The surface of FlbT that this nanobody covers is built from strands, helices and the loops between them, and it mixes hydrophobic side chains with acidic ones and exposed backbone. FlbT is a flagellar biosynthesis repressor, here from Methylobacterium.

Target sequence: MPLRLNLKPSETIYINGAIISNGDRATDIVIHNHCRLLRESEMITEAQATTPCSKIVLLLQNVHLDVDPDHALDDLARISAQILARMPEAGPYVSRIEKAIAEGQTYLALKHGRALAAHEAAQAPAARPAGAAGARRAARPAPPSGA

Starting nanobody: QVQLQESGGGLVQAGGSLRLSCAASGNTSGINVMGWYRQAPGKERELVASIVKIGLTKYADSVKGRFTISRDNAKNTVYLQMNSLKPEDTAVYYCAASAAKVIRFSRLTESDFDYWGQGTQVTVSS

The predicted pose of the binder on its target:
Amino acid sequence: MPLRLNLKPSETIYINGAIISNGDRATDIVIHNHCRLLRESEMITEAQATTPCSKIVLLLQNVHLDVDPDHALDDLARISAQILARMPEAGPYVSRIEKAIAEGQTYLALKHGRALAAHEAAQAPAARPAGAAGARRAARPAPPSGA
Amino acid sequence: QVQLQESGGGLVQAGGSLRLSCAASGNTSGINVMGWYRQAPGKERELVASIVKIGLTKYADSVKGRFTISRDNAKNTVYLQMNSLKPEDTAVYYCAASAAKVIRFSRLTESDFDYWGQGTQVTVSS
Repeated sequence: MPLRLNLKPSETIYINGAIISNGDRATDIVIHNHCRLLRESEMITEAQATTPCSKIVLLLQNVHLDVDPDHALDDLARISAQILARMPEAGPYVSRIEKAIAEGQTYLALKHGRALAAHEAAQAPAARPAGAAGARRAARPAPPSGA
Repeated sequence: QVQLQESGGGLVQAGGSLRLSCAASGNTSGINVMGWYRQAPGKERELVASIVKIGLTKYADSVKGRFTISRDNAKNTVYLQMNSLKPEDTAVYYCAASAAKVIRFSRLTESDFDYWGQGTQVTVSS
């Protein structure tokens, strides 16, 4: 079945190693063949990749989009080792990512990376014990010190 | 029209560091890719590093691990942090930007870039 996309004004997609920017009006396109595609809205940015697992997602986006794939795979292996040292339960996720990459299923690898990052975020220590953190629920983290 | 202004070039000893900046001004809303090229005397100009608006980066093999490209989207400025500089890095460094609606980021060529800076000299002495 052809893939149908509605692109918003000025929306960007990444497809088969290309970047396509829409014009000033919403546009429908149809893609008739298999492609490696991500919408800008489904991607994380470098600024958003603040944790080891979210950095894995960023690297898997590069692998899926065929951007510097050899160096991305080396970095992926290094960061995966760091994740496993801190979070051994990440093992099944890392194994699924590695298998999907070895089989050329780069979008599946990205989906597993997103699941790993979601797992990491769910374990974030933002929820404090009531005695330690009190009832401060609306407060954001303090601004970082320095610039 | 988009104008690109480079700064930060100069003379440095081997092993040293420099940070290049490229400020974009004018109608920058359509710029999705920016990059740094360099041209050594008697050589063809080569792509050193590129960055897309969302932060995906690509580097020439000769600079990977030593150079880092980054972008401040609020200032429309791209930086090239050059560490562990070698005499072979001596070149005029050019900032370039693309406003094309279709860009092959995985294989950029000079024709993909619509706007170019005037260049800044980087000289690495041994």

The structures and binding effects below may be plausible, but all are computed and none is measured. Residues are numbered sequentially along each chain, not by an antibody scheme. Each design is made from, and compared with, the parent sequence, meaning the best one so far.

At the start, the binder's CDR2 lies against target Tyr14 and Met43, its CDR3 pairs backbone to backbone with target Gly17, Ile19 and Ser21, and its framework Lys64 forms a salt bridge with target Asp68.

Problem. What is the predicted effect of G55M, in CDR2?

Solution. It is strongly positive. Gly55 only grazes target Glu46, whereas methionine packs against target Tyr14, Glu40, Met43 and Thr45, probably filling space that glycine leaves empty. The pose shifts too: binder Lys53 and Thr57 gain hydrogen bonds to target Thr12 and Glu46 respectively, while binder Asn32 loses its bond to target Ser21. This design becomes the parent sequence.

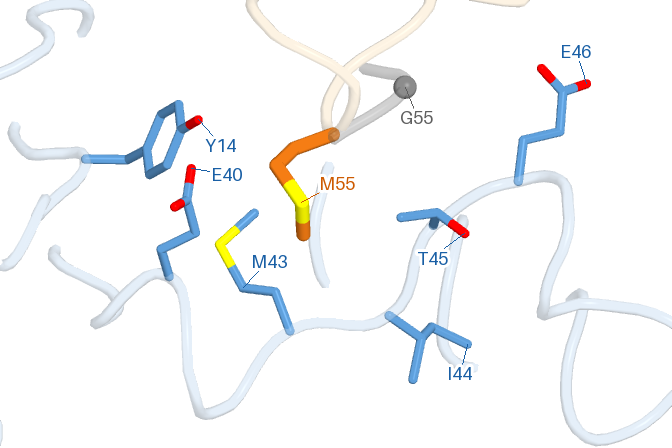
G55M beside target Tyr14, Glu40, Met43 and Thr45, with the old side chain gray, the new one orange and target residues blue. Here and below, any dashes link polar atoms that lie close in one sampled model; only those that persist from model to model count as bonds in the text.

Problem. How does K53R+R104H, spanning CDR2 and CDR3, compare?

Solution. It ranks higher. Arg53 keeps lysine's hydrogen bond to target Thr12 and salt bridge to Glu40, and adds packing on Thr12 and Tyr14, as suits a broad, flat guanidinium group. His104 rests on target Asn16 and Gly17, where arginine made little contact, and binder Ser106 gains a hydrogen bond to the backbone of target Asp66. This design cannot separate the edits, and both are carried forward.

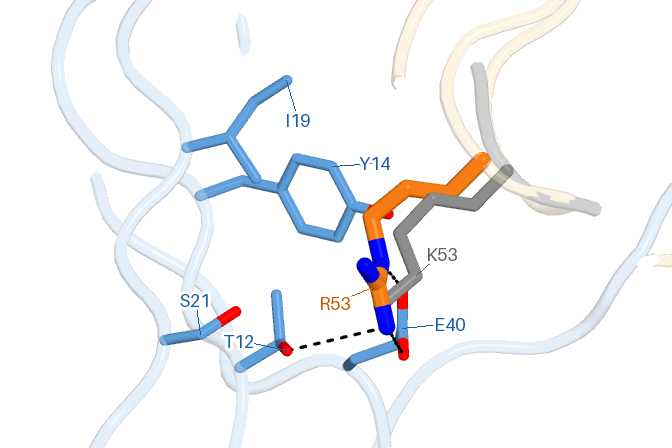
K53R with target Thr12, Tyr14 and Glu40.

Problem. What follows from R53K+F105L, in the same loops?

Solution. The design scores far below the parent sequence. Lys53 retains the polar links to target Thr12 and Glu40 but not arginine's packing. Binder Phe105 packs on target Tyr14, Gly17, Ala18, Leu65 and Val67 and bonds to the Gly17 backbone; leucine keeps only the packing on Gly17. Either loss could matter, and neither edit is kept.

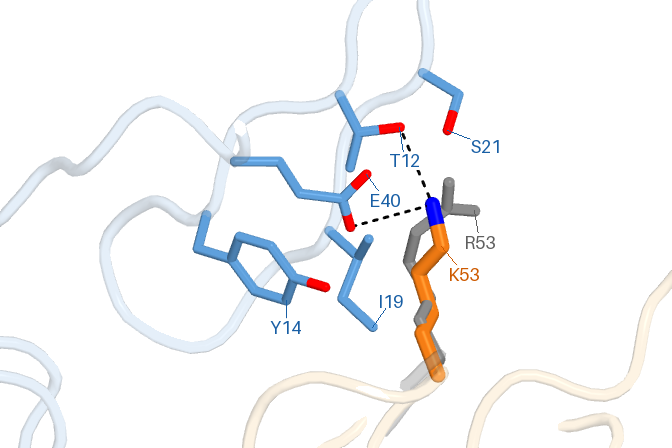
R53K with target Thr12, Tyr14 and Glu40.

Problem. How does the calculation treat Y59K, in CDR2?

Solution. It is heavily disfavored. Tyr59 packs on target Glu46 and hydrogen-bonds to it. Lysine still packs there and forms a salt bridge, but binder Phe105 loses its backbone bond to target Gly17. Opposite charge seems a poor substitute for a rigid ring that holds a hydroxyl in place.

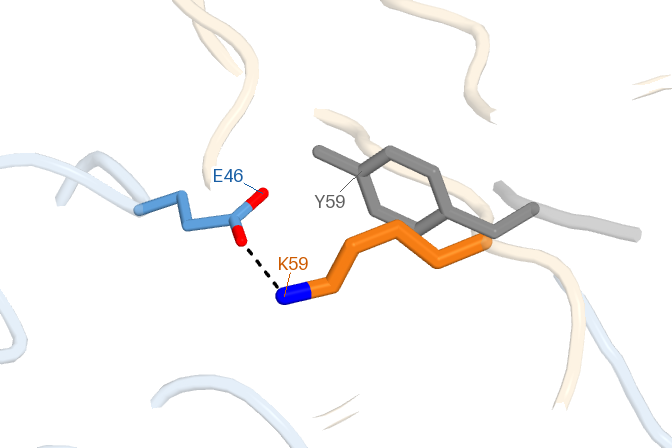
Y59K with target Glu46.

Problem. Where does the CDR3 edit S106K rank?

Solution. It ranks much lower. Ser106 bonds to the backbone of target Asp66 and packs on Val67. Lysine trades these for a salt bridge with Asp66 and packing on Asp66 and Gly17, while binder Arg53 and Leu56 lose contact with target Tyr14 and Val67 respectively. A long side chain may fit this spot badly enough to disturb CDR2.

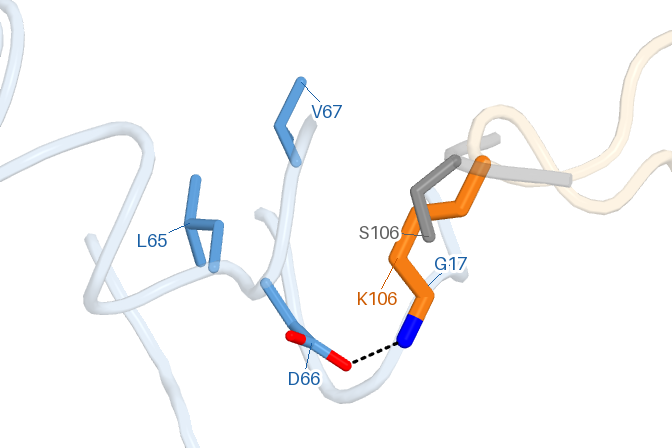
S106K with target Gly17, Asp66 and Val67.

Problem. What does F105L do by itself?

Solution. It gives a poorer predicted binder. Leucine hardly reaches target Val67, and the ring's other contacts vanish, as does the bond from binder Ser106 to target Asp66. Leucine appears too small to span this hydrophobic patch. The drop is milder than with R53K+F105L, which suggests that Arg53 also contributes.

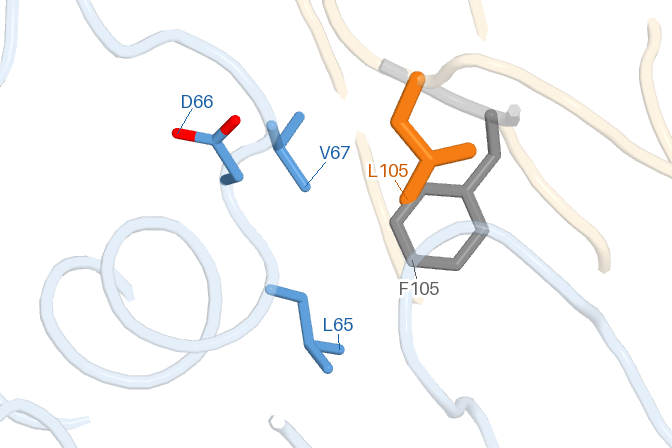
F105L near target Leu65, Asp66 and Val67, with the old binder laid onto the new pose.

Problem. How does R53V, in CDR2, fare?

Solution. Its predicted effect is strongly negative. Valine only brushes target Tyr14 and Glu40, giving up the salt bridge, the hydrogen bond to Thr12 and the packing. The position seems to need both reach and positive charge.

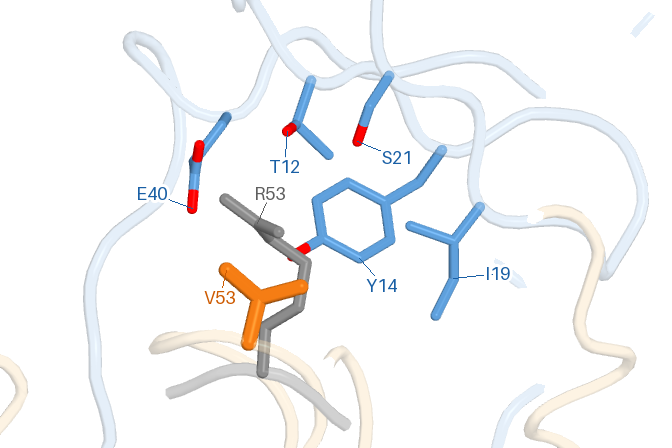
R53V with target Thr12, Tyr14 and Glu40.

Problem. Does Y59I score above or below the parent sequence?

Solution. It scores far below. Isoleucine cannot hydrogen-bond to target Glu46 through its side chain and makes no lasting target contact. A new bond from the backbone of binder Thr57 to target Asn62 apparently does not compensate.

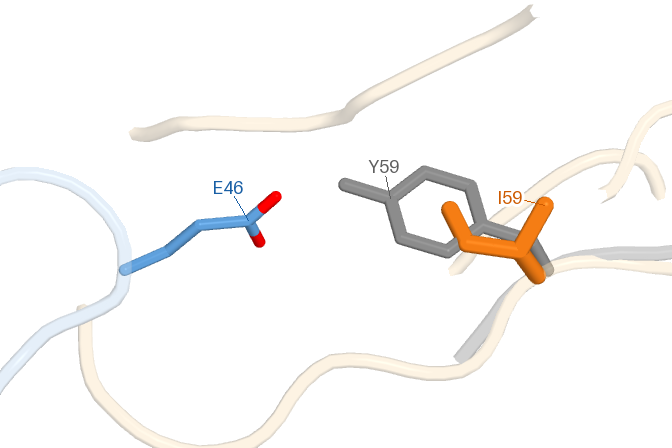
Y59I with target Glu46.

Problem. What about Y59R at the same position?

Solution. It ranks lower, though by less than the lysine and isoleucine designs. Arginine forms a salt bridge with target Glu46 but lacks tyrosine's packing. Taken together, these designs suggest that Glu46 is best met by a ring and a hydrogen bond donor combined.

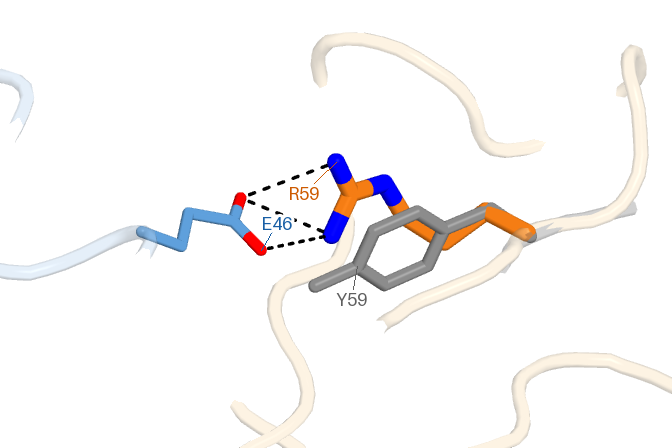
Y59R with target Glu46.

Problem. What happens with V52P, in CDR2?

Solution. The calculation strongly disfavors it. Val52 packs on target Ile19, while proline sits at the edge of contact with Ile19 and Tyr14. The pose shifts, and despite some new contacts, binder Arg53 loses its packing on target Thr12 and Tyr14, and binder Met55 on target Glu40. Proline's constrained backbone may misplace the loop.

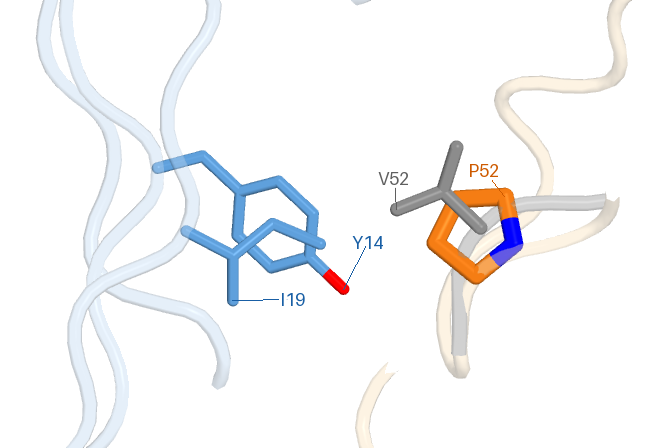
V52P with target Tyr14 and Ile19.

Problem. How does I54P+F105W, in CDR2 and CDR3, rank?

Solution. It ranks far lower. Binder position 54 only skims target Thr45 with either residue. Trp105 keeps much of the hydrophobic packing and adds target Ile19, but loses Tyr14 and the backbone bond to Gly17. The larger ring could be responsible, or proline's effect on CDR2; the design does not distinguish them.

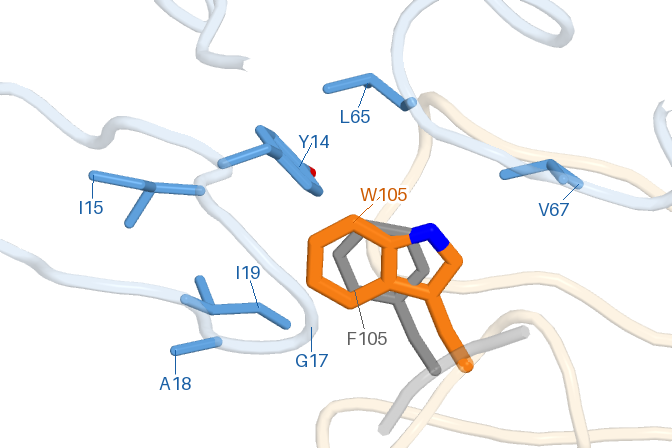
F105W with target Tyr14, Gly17, Ala18, Ile19, Leu65 and Val67.

Problem. What is the predicted effect of S106N, in CDR3?

Solution. It is negative. Asparagine packs on target Asp66 and Val67 but bonds to the backbone of Leu65 instead of Asp66. Binder Arg53 also loses its hydrogen bond to target Thr12. As with lysine, a longer side chain here seems to unsettle contacts elsewhere.

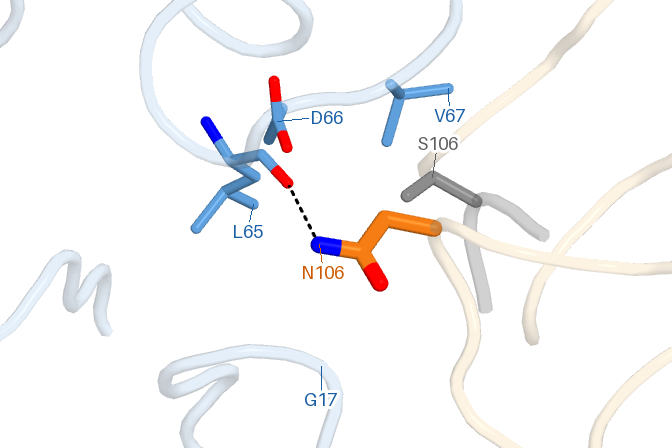
S106N with target Leu65, Asp66 and Val67.

Problem. How does V52I+F105L compare with the parent sequence?

Solution. It is a poorer predicted binder. Ile52 packs on target Ile19 just as valine does. Leu105 touches target Gly17 and Ile19 but misses the rest of the ring's patch. The outcome resembles that of F105L alone, so V52I shows no clear benefit or cost.

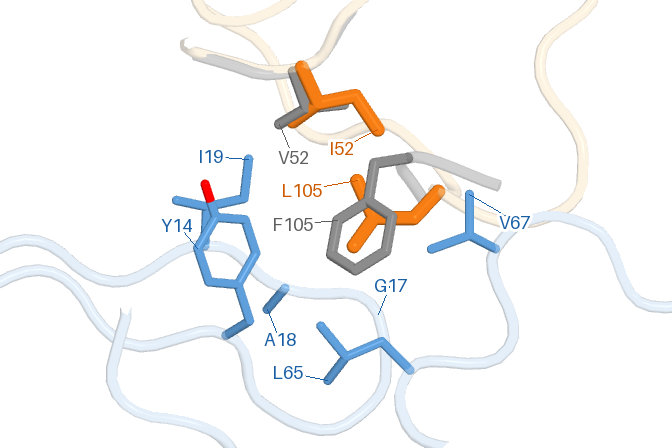
F105L and V52I with target Tyr14, Gly17, Ile19, Leu65 and Val67.

Problem. What does the calculation make of V52G?

Solution. It scores far below the parent sequence. The complex is not placed with confidence, so the new contacts cannot be read. Glycine removes the side chain that meets target Ile19 and may also loosen CDR2.

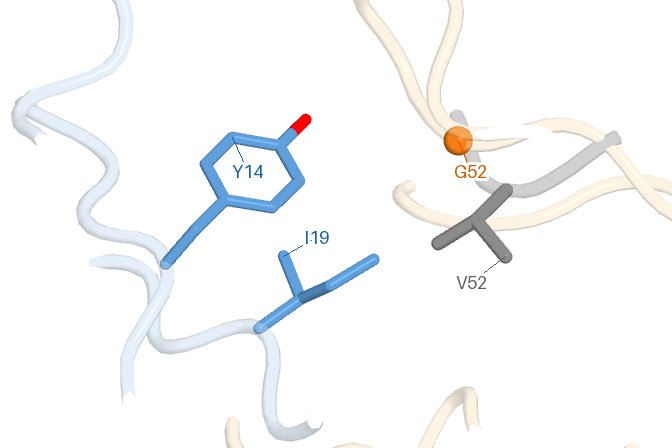
V52G with target Tyr14 and Ile19.

Problem. Where does R107L, in CDR3, rank?

Solution. It ranks lower. Arg107 makes only marginal contact with target Asp66, and leucine has no steady target contact. Binder Leu56 and Ser106 both lose their packing on target Val67. A positive charge near Asp66 may help more than the faint contact implies.

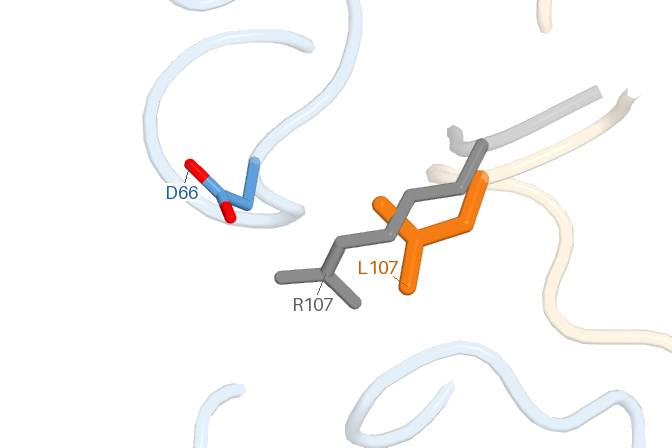
R107L with target Asp66.

Problem. How does L56I, in CDR2, fare?

Solution. It is favored by the calculation. Isoleucine keeps leucine's packing on target Tyr14, Met43 and Val67 and drops Leu65, so the contacts do not explain the gain. Branching nearer the backbone might steady the loop. This design becomes the parent sequence.

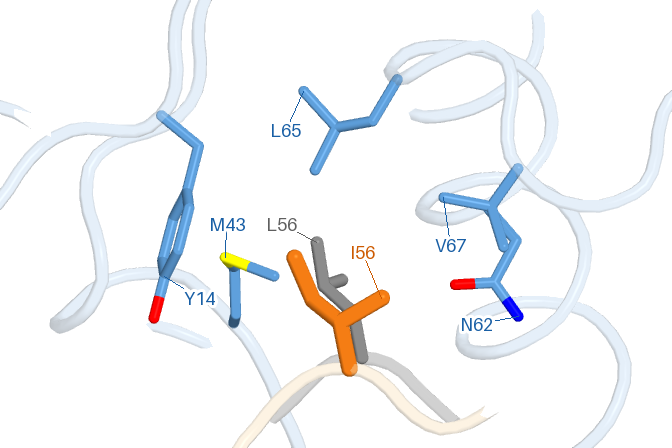
L56I with target Tyr14, Met43, Leu65 and Val67.

Problem. What follows from T57V+S106T, in CDR2 and CDR3?

Solution. The design ranks about level. Val57 packs on target Glu46 where threonine forms a hydrogen bond. Thr106 packs on target Asp66 and Val67 without serine's bond to the backbone. New packing may offset the lost bonds, or the edits may offset each other. Neither is carried forward.

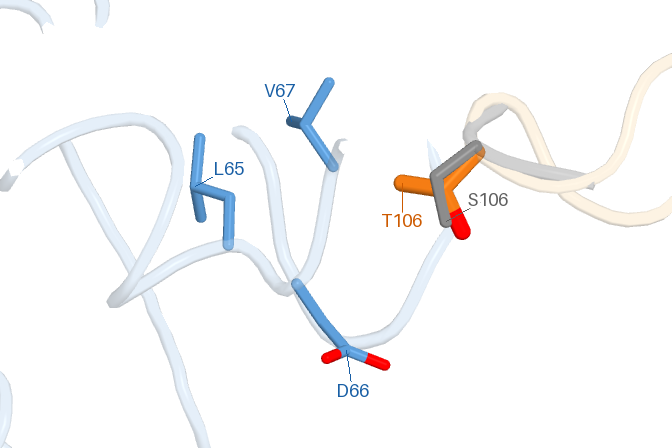
S106T with target Leu65, Asp66 and Val67.

Problem. What is the predicted effect of S29F, in CDR1?

Solution. It is essentially neutral. Neither serine nor phenylalanine makes steady contact with the target, so the ring presumably has nothing to pack against. The parent sequence stays as it is.

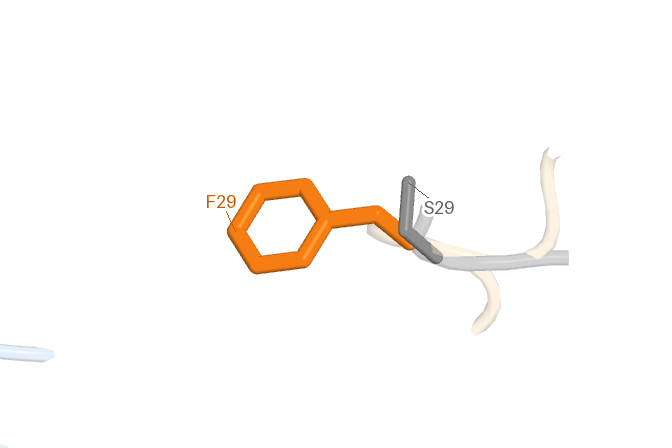
S29F, with no target residue close enough to be drawn.

The best design overall is K53R+G55M+L56I+R104H, which ranks far above the starting nanobody and has a confidently predicted interface.

Final sequence: QVQLQESGGGLVQAGGSLRLSCAASGNTSGINVMGWYRQAPGKERELVASIVRIMITKYADSVKGRFTISRDNAKNTVYLQMNSLKPEDTAVYYCAASAAKVIHFSRLTESDFDYWGQGTQVTVSS

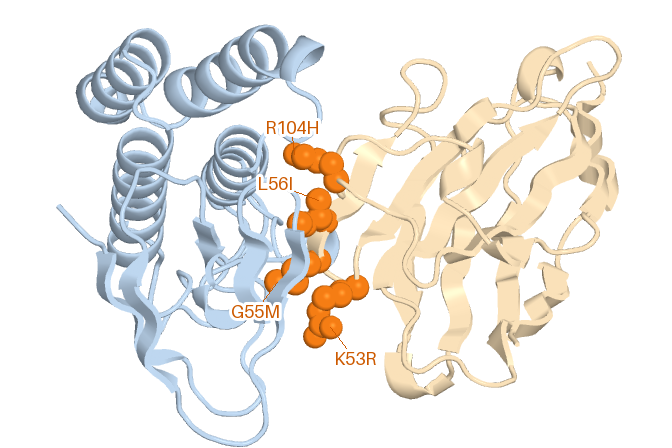
The whole final complex, with the target pale blue, the binder pale orange and the side chains that differ from the start as orange spheres.

The predictions favor a binder that covers the surface around target Tyr14 from both CDR2 and CDR3. In the binder, that means methionine at 55 to reach target Met43 and Thr45, isoleucine at 56 against target Met43 and Val67, and phenylalanine at 105 across the patch from target Gly17 to Leu65 and Val67. A branched hydrophobic residue at binder position 52 suits target Ile19.

Around this core, the predictions favor binder Arg53 for target Glu40 and Thr12, and binder Tyr59 for target Glu46. Near target Asp66 they favor a small residue at binder position 106 and arginine at 107, which forms a salt bridge with it in the final model. Binder His104 rests on target Gly17, though its own contribution is never isolated.

They disfavor glycine or proline at binder position 52, valine at 53, leucine at 105 or 107, long side chains at 106, and the tested replacements for Tyr59. Although the surface is acidic, every design that swaps an uncharged residue for a new salt bridge ranks lower, so fit appears to matter more than added charge.